# Reading a minibinder interface, one replacement at a time

The target is a nucleotidyltransferase domain-containing protein from Verminephrobacter aporrectodeae, and the sequence used here may be one domain of it. The binder is a minibinder of 84 residues. All the structures here are computed, and each change in binding is likewise a prediction, not a measurement.

Target sequence: MFSDLSPNQAKAFVDAEQGYRAHRDAQEKMHPYKGGMHWKHIAGKQYLYRTLDSKGTAKSLGPRSEETEALHSSFRQRRSELEHRLASLEARVQEQTRMARALRVGAAPRVLAGVCRALCEHGLMGRNVLIIGTNALYAYEALAGVRLQSDVTATQDMDVLFKHKLSLKAVARNMGPEGFLGVLKTVDKSFEISATQPFRAINADGYMVDLIRQTPTPPWKSEPHNLGARDAFVAADIPNMKWMLSAPSLRQFVLADNGTPFEMEVPDPRAFMLFKSWLSMQADRDPVKRPRDALQARLLSALLRERLAQFPMDGPSMKTFPKVLVESSYAAPIDPRPGPSTQAKPNATRSSGRIRGTHPSART

Starting design: MILDFDVELEINGKEYSKTIPVDADEKAEMIFEDVEEAEMEIAKFFYDELKEVFGELEEEDLVDLAQHLYDELNQFIFKNYGDR

The starting design sits on the target through three elements. Its first strand runs beside the target strand at 358 to 363, where I2 and D4 make backbone H-bonds with the target's R363 and S361. Its second helix leans on the target's P219 and W220, with M40, A43, K44 and Y47 facing them. Its third helix meets a mixed surface: E60, D61 and D64 lie near the target's K165, while Q75 and F78 reach the stretch around A247 and P248. The target side is rich in lysine and arginine, with greasy patches between.

Each design below changes the working design, meaning the best one so far. Try to answer each question before reading on.

## F to R at position 32

F32 is on the binder's helix 1, where its ring rests against the target's K319 and T320. The replacement swaps that ring for a long, positively charged chain. Which better describes the new design: a stronger binder than the working design, or a weaker one?

Prediction: A weaker one, by a large margin. The working design stays as it is. The model no longer places the complex with confidence, so no new contacts can be read. A likely reason is charge: arginine would sit beside K319, which is also positive.

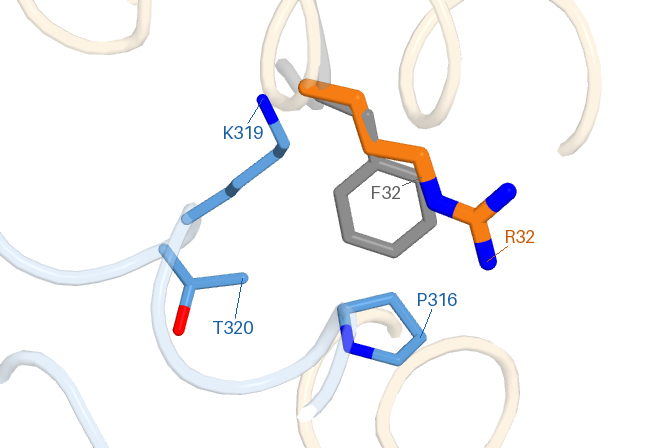
F to R at position 32, with the old side chain in gray, the new one in orange and the target's P316, K319 and T320 in blue. Only one of the repeated predictions is pictured each time, with dashes for its possible hydrogen bonds; the text follows the consensus of the predictions, so the two can differ.

## Q to G at position 67, F to M at position 78

Both residues are on helix 3. Q67 only grazes the target's P219 and K242. F78 is far more involved, touching A247, P248, R270, S317, T320 and F321. Gain, loss or no change from this pair?

Prediction: Loss, and a large one. Neither replacement is kept. The binding pose becomes uncertain, and the pair cannot be split. Losing the broad aromatic face of F78 may well contribute, since methionine is greasy but has no ring.

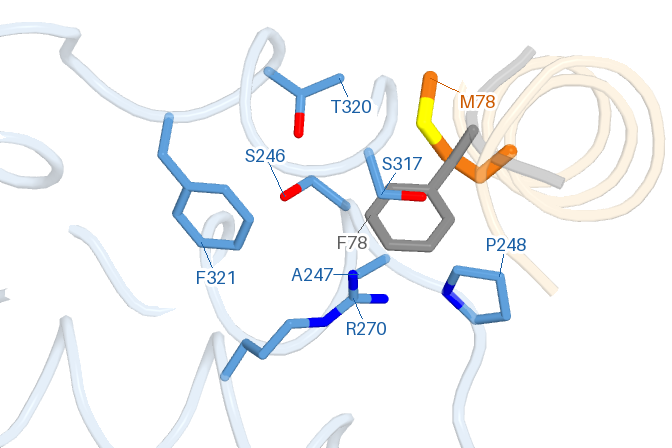
F to M at position 78, near the target's A247, P248, R270, S317, T320 and F321.

## E to M at position 36

E36 is on helix 2. It packs against the target's P322 and K323, and its side chain H-bonds to the backbone of K323. Methionine is similar in length but uncharged. Is the replacement tolerated without loss of affinity?

Prediction: No, affinity is lost, plainly though not drastically. The working design keeps E36. M36 still touches P322, but the H-bond and the contact with K323 are gone. New contacts from V35 to P322 and from H68 to T358 do not make up for this. The loss probably reflects the missing polar, negative group beside a lysine.

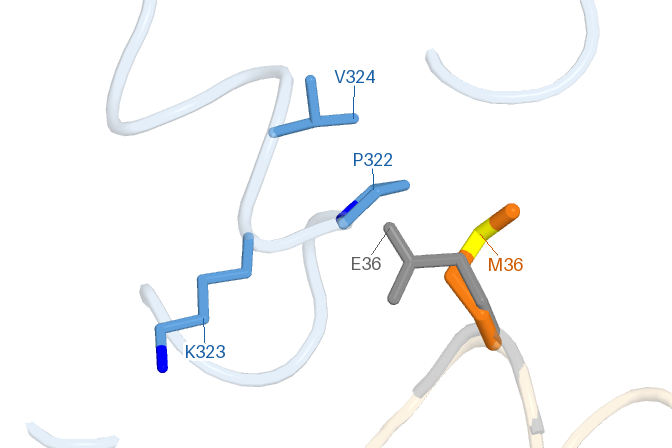
E to M at position 36, with the target's P322, K323 and V324.

## E to Q at position 39, K to I at position 44, E to R at position 60

E39 and K44 are on helix 2, and E60 is on helix 3. E39 packs on the target's P219 and forms a salt bridge with K242. K44 lies against W220. E60 touches K165, P216 and L227, with salt bridges to K165 and R213. Give a verdict on the trio: tighter, looser or same binding?

Prediction: Looser, by a wide margin. All three are dropped. The modelled complex loses its definite placement, and the share of each replacement is unknown. Charge offers a plausible reason: R60 would put a positive group where K165 and R213 had a negative partner.

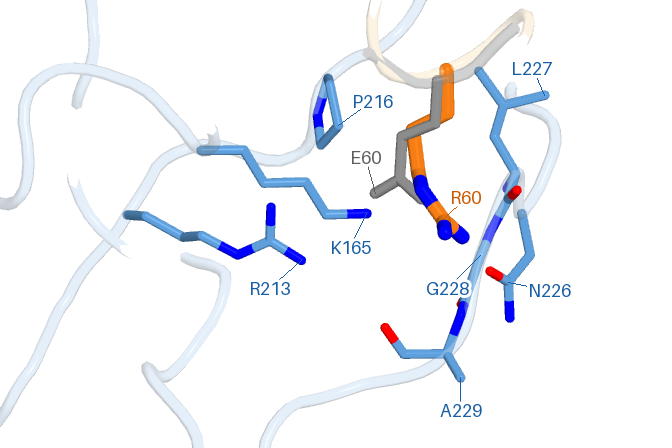
E to R at position 60, laid onto the earlier design's pose, with the target's K165, R213, P216, N226, L227, G228 and A229.

## D to E at position 34, Y to I at position 47, K to E at position 79

D34, in a loop, forms a salt bridge with the target's K323. Y47, on helix 2, packs on W220. K79, on helix 3, makes only slight contact with P248 and R350. Is this design a stronger binder than the working design, or a weaker one?

Prediction: A weaker one, again by a large margin. The working design is unchanged. With no reliable pose, the cause cannot be pinned to one position. One candidate is Y47, since isoleucine removes an aromatic ring that faces a tryptophan.

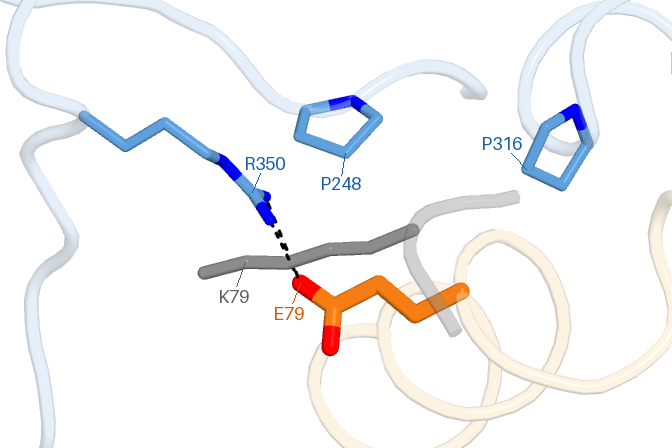
K to E at position 79, with the target's P248, P316 and R350.

## V to F at position 35, K to E at position 44

Both residues are on helix 2. V35 is a small greasy contact for the target's T320, and K44 packs on W220. The first replacement adds bulk, while the second reverses a charge. Gain, loss or no change?

Prediction: Loss, and a large one. Neither replacement carries forward. The model gives no dependable view of F35 or E44, so the contacts do not explain the result. The larger ring at 35 may be hard to fit, but the change at 44 could matter as much.

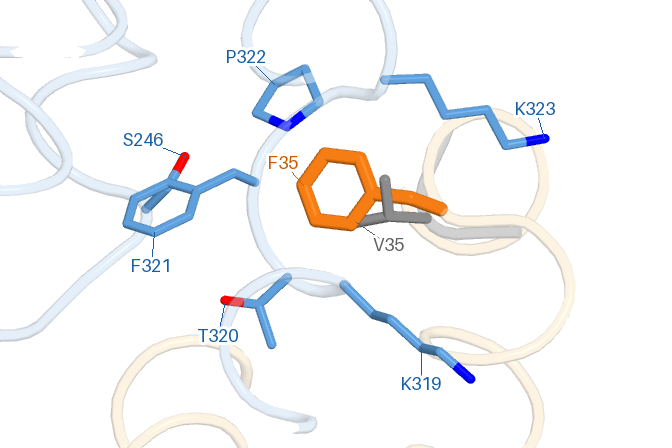
V to F at position 35, laid onto the earlier design's pose, with the target's S246, K319, T320, F321, P322 and K323.

## E to K at position 29, E to D at position 36

E29 is on helix 1 and has no steady contact with the target. E36 still packs on P322 and K323 and H-bonds to the backbone of K323. Aspartate keeps the negative charge on a shorter chain. Is the pair tolerated without loss of affinity?

Prediction: Yes, and affinity even improves. The working design now carries K29 and D36. D36 keeps its H-bond and its contact with K323, while V35 takes up P322 and H68 gains an H-bond to T358. K29 still touches nothing steadily. Keeping the acid beside K323 probably helps, but the two replacements are not tested apart.

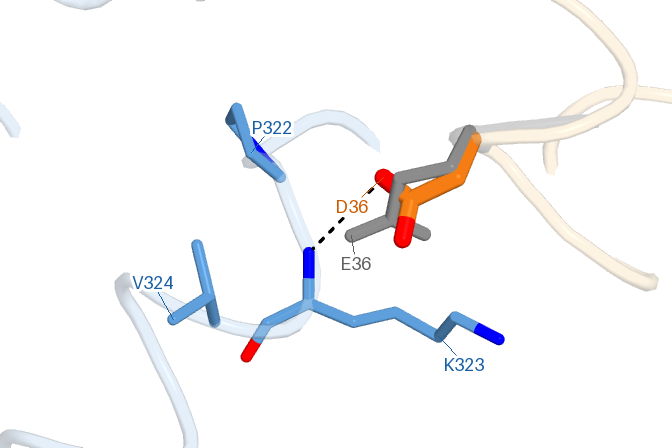
E to D at position 36, with the target's P322, K323 and V324.

## D to K at position 34

D34 holds a salt bridge with the target's K323. The replacement reverses its charge, and nothing else changes. Give a verdict: tighter, looser or same binding?

Prediction: Looser, by a wide margin. D34 stays in the working design. The pose is no longer trustworthy, but the chemistry suggests a simple reason: two lysines facing each other repel, where an acid and a lysine attract.

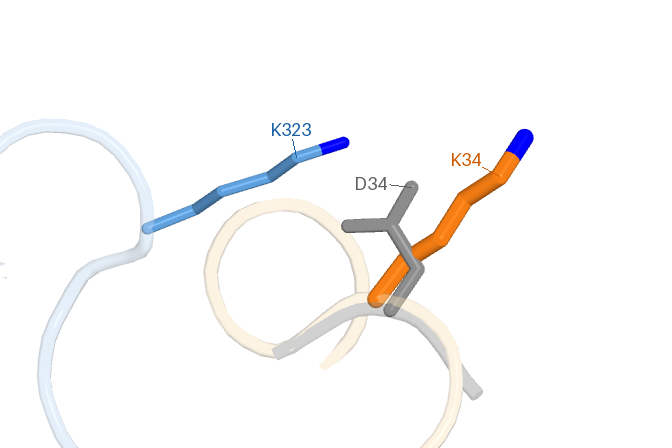
D to K at position 34, beside the target's K323.

## D to F at position 71

D71 is on helix 3 and only brushes the target's L245. The replacement trades a small acid for a large aromatic ring. Which describes the result better: a stronger binder than the working design, or a weaker one?

Prediction: A stronger one. F71 joins the working design. It packs on K242, L245 and S246. Around it, V35 reaches F321 and D64 forms a salt bridge with K242, while E39 loses its own salt bridge to that lysine. The gain most likely comes from greasy surface meeting L245.

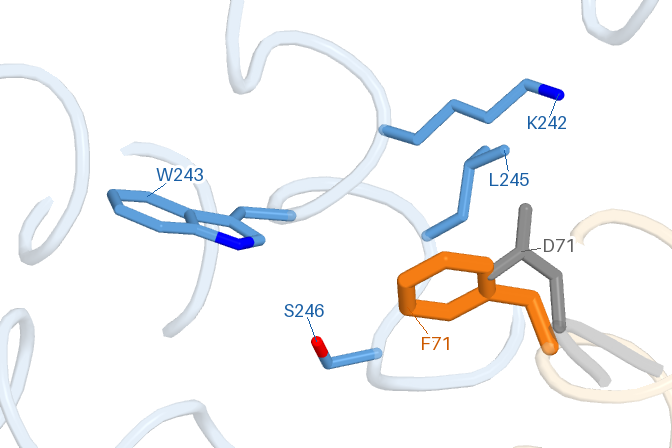
D to F at position 71, with the target's K242, W243, L245 and S246.

## E to D at position 8, Q to E at position 67, D to Q at position 83

E8, on strand 1, lightly touches the target's R356. Q67, on helix 3, lightly touches Q214, P216 and K242. D83, in the end loop, is just within reach of P312 and S317. Gain, loss or no change from the three together?

Prediction: Gain. All three enter the working design. E67 now packs on P219 and forms a salt bridge with K242, and E39 recovers its salt bridge to the same lysine as D64 gives one up. D8 and Q83 still make only slight contact. The new acid near K242 is the likeliest contributor, though no design isolates it.

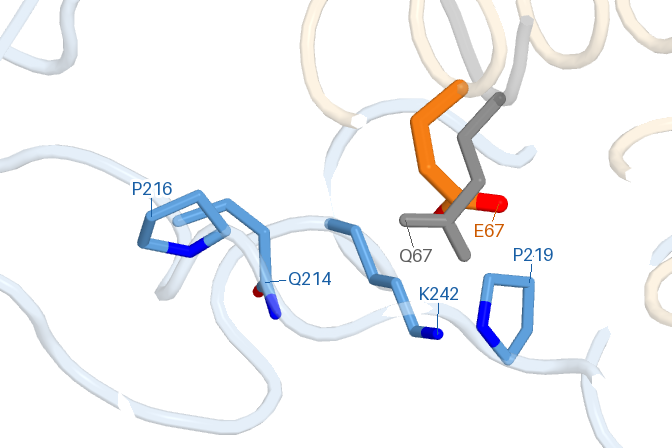
Q to E at position 67, with the target's Q214, P216, P219 and K242.

## L to I at position 65, E to F at position 72

Both residues are on helix 3. L65 has no steady contact with the target, and E72 only skims T358 and P360. Is this pair tolerated without loss of affinity?

Prediction: No, affinity is lost, to a plain degree. The working design keeps L65 and E72. I65 does pack on L166, but F72 finds no steady partner and the whole pose shifts. V63 and D64 gain contact with P216, and H68 an H-bond to H164, yet D61 loses its salt bridge with K165. That lost charge pair may explain part of the drop.

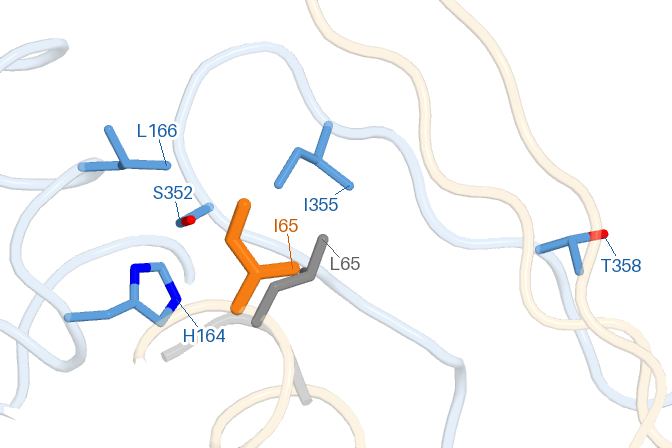
L to I at position 65, with the target's H164, L166, S352, I355 and T358.

## E to W at position 59, D to W at position 64, Q to I at position 75

All three are on helix 3. E59 barely meets the target's L227. D64 packs on H164 and K165, H-bonds to the backbone of K165 and forms a salt bridge with R213. Q75 H-bonds to the backbone of L245 and packs on L245, A247 and P248. Tighter, looser or same binding?

Prediction: Looser, by a large margin. None of the three is kept. No clear pose remains, and the effects cannot be separated. The new side chains at 64 and 75 cannot replace the lost polar contacts, which is a reasonable partial cause.

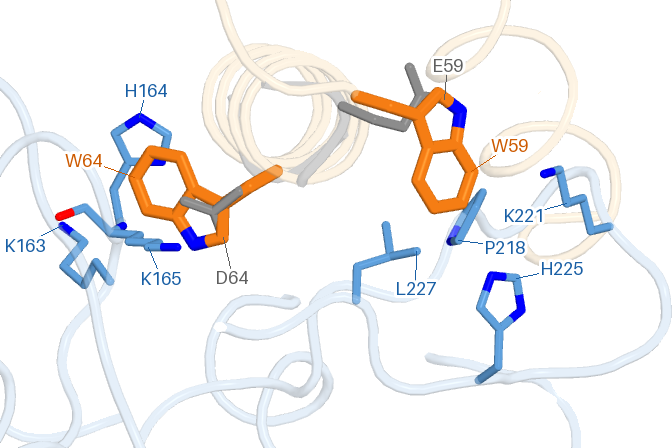
D to W at position 64 and E to W at position 59, laid onto the earlier design's pose, with the target's K163, H164, K165, P218, K221, H225 and L227.

## K to A at position 44, E to G at position 60, E to H at position 72

K44 lies against the target's W220. E60 touches K165, P216, L227 and G228 and keeps salt bridges to K165 and R213. E72 only skims T358 and P360. Is the result a stronger binder than the working design, or a weaker one?

Prediction: A weaker one, by a large margin. The working design stands. The complex cannot be placed with any certainty. Glycine has no side chain to pair with K165 and R213, which is a likely factor, but the other two replacements may share the blame.

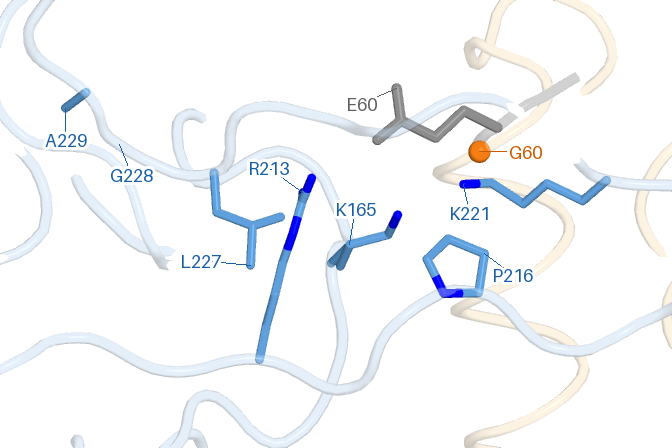
E to G at position 60, with the target's K165, R213, P216, K221, L227, G228 and A229.

## D to N at position 6, K to R at position 44

D6, on strand 1, lightly touches the target's G357 and T358. K44 still packs on W220. One replacement removes a charge, and the other keeps it. Gain, loss or no change?

Prediction: No change, or near enough. The working design keeps D6 and K44. N6 adds slight contact with H359 and S361, and R44 packs on W220 just as lysine does. Similar size and the same charge at 44 fit this result.

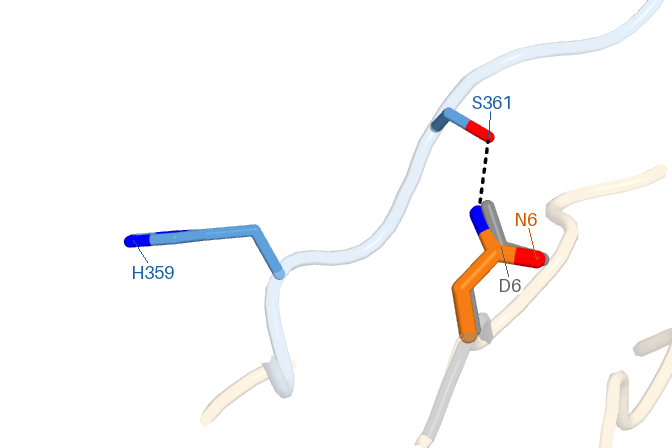
D to N at position 6, with the target's H359 and S361.

## The final design

The best design overall is the one that carries K29, D36, F71, D8, E67 and Q83. It is predicted to bind far better than the starting design, and its modelled interface is confident.

Final design: MILDFDVDLEINGKEYSKTIPVDADEKAKMIFEDVDEAEMEIAKFFYDELKEVFGELEEEDLVDLAEHLYFELNQFIFKNYGQR

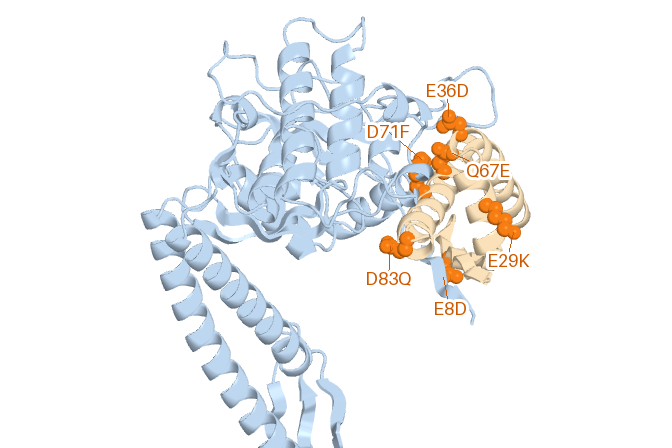
The whole final complex, with the target in pale blue, the binder in pale orange and the side chains that differ from the start as orange spheres.

## What this target wants from a binder

The predictions favor acids facing the target's many basic residues. D34 beside K323 is the clearest case, because reversing its charge alone is costly. Position 36 also favors an acid near K323: methionine alone is worse, and aspartate appears in an improved pair. E60 near K165 and R213, and E39 and E67 near K242, fit the same pattern, though those positions change only in company.

They also favor greasy or aromatic side chains where the surface allows. F71 against L245 helps by itself, and F32 against K319 and T320 should not become arginine. F78 and Y47 look worth keeping, with less certainty. At 44, lysine or arginine suits W220, while isoleucine, glutamate and alanine appear only in designs that fail alongside other changes.

What to avoid is positive charge facing the target's lysines and arginines, and the loss of polar side chains such as D64 and Q75 that H-bond to the target's backbone. Added bulk needs a partner: F71 finds one, while F72 does not.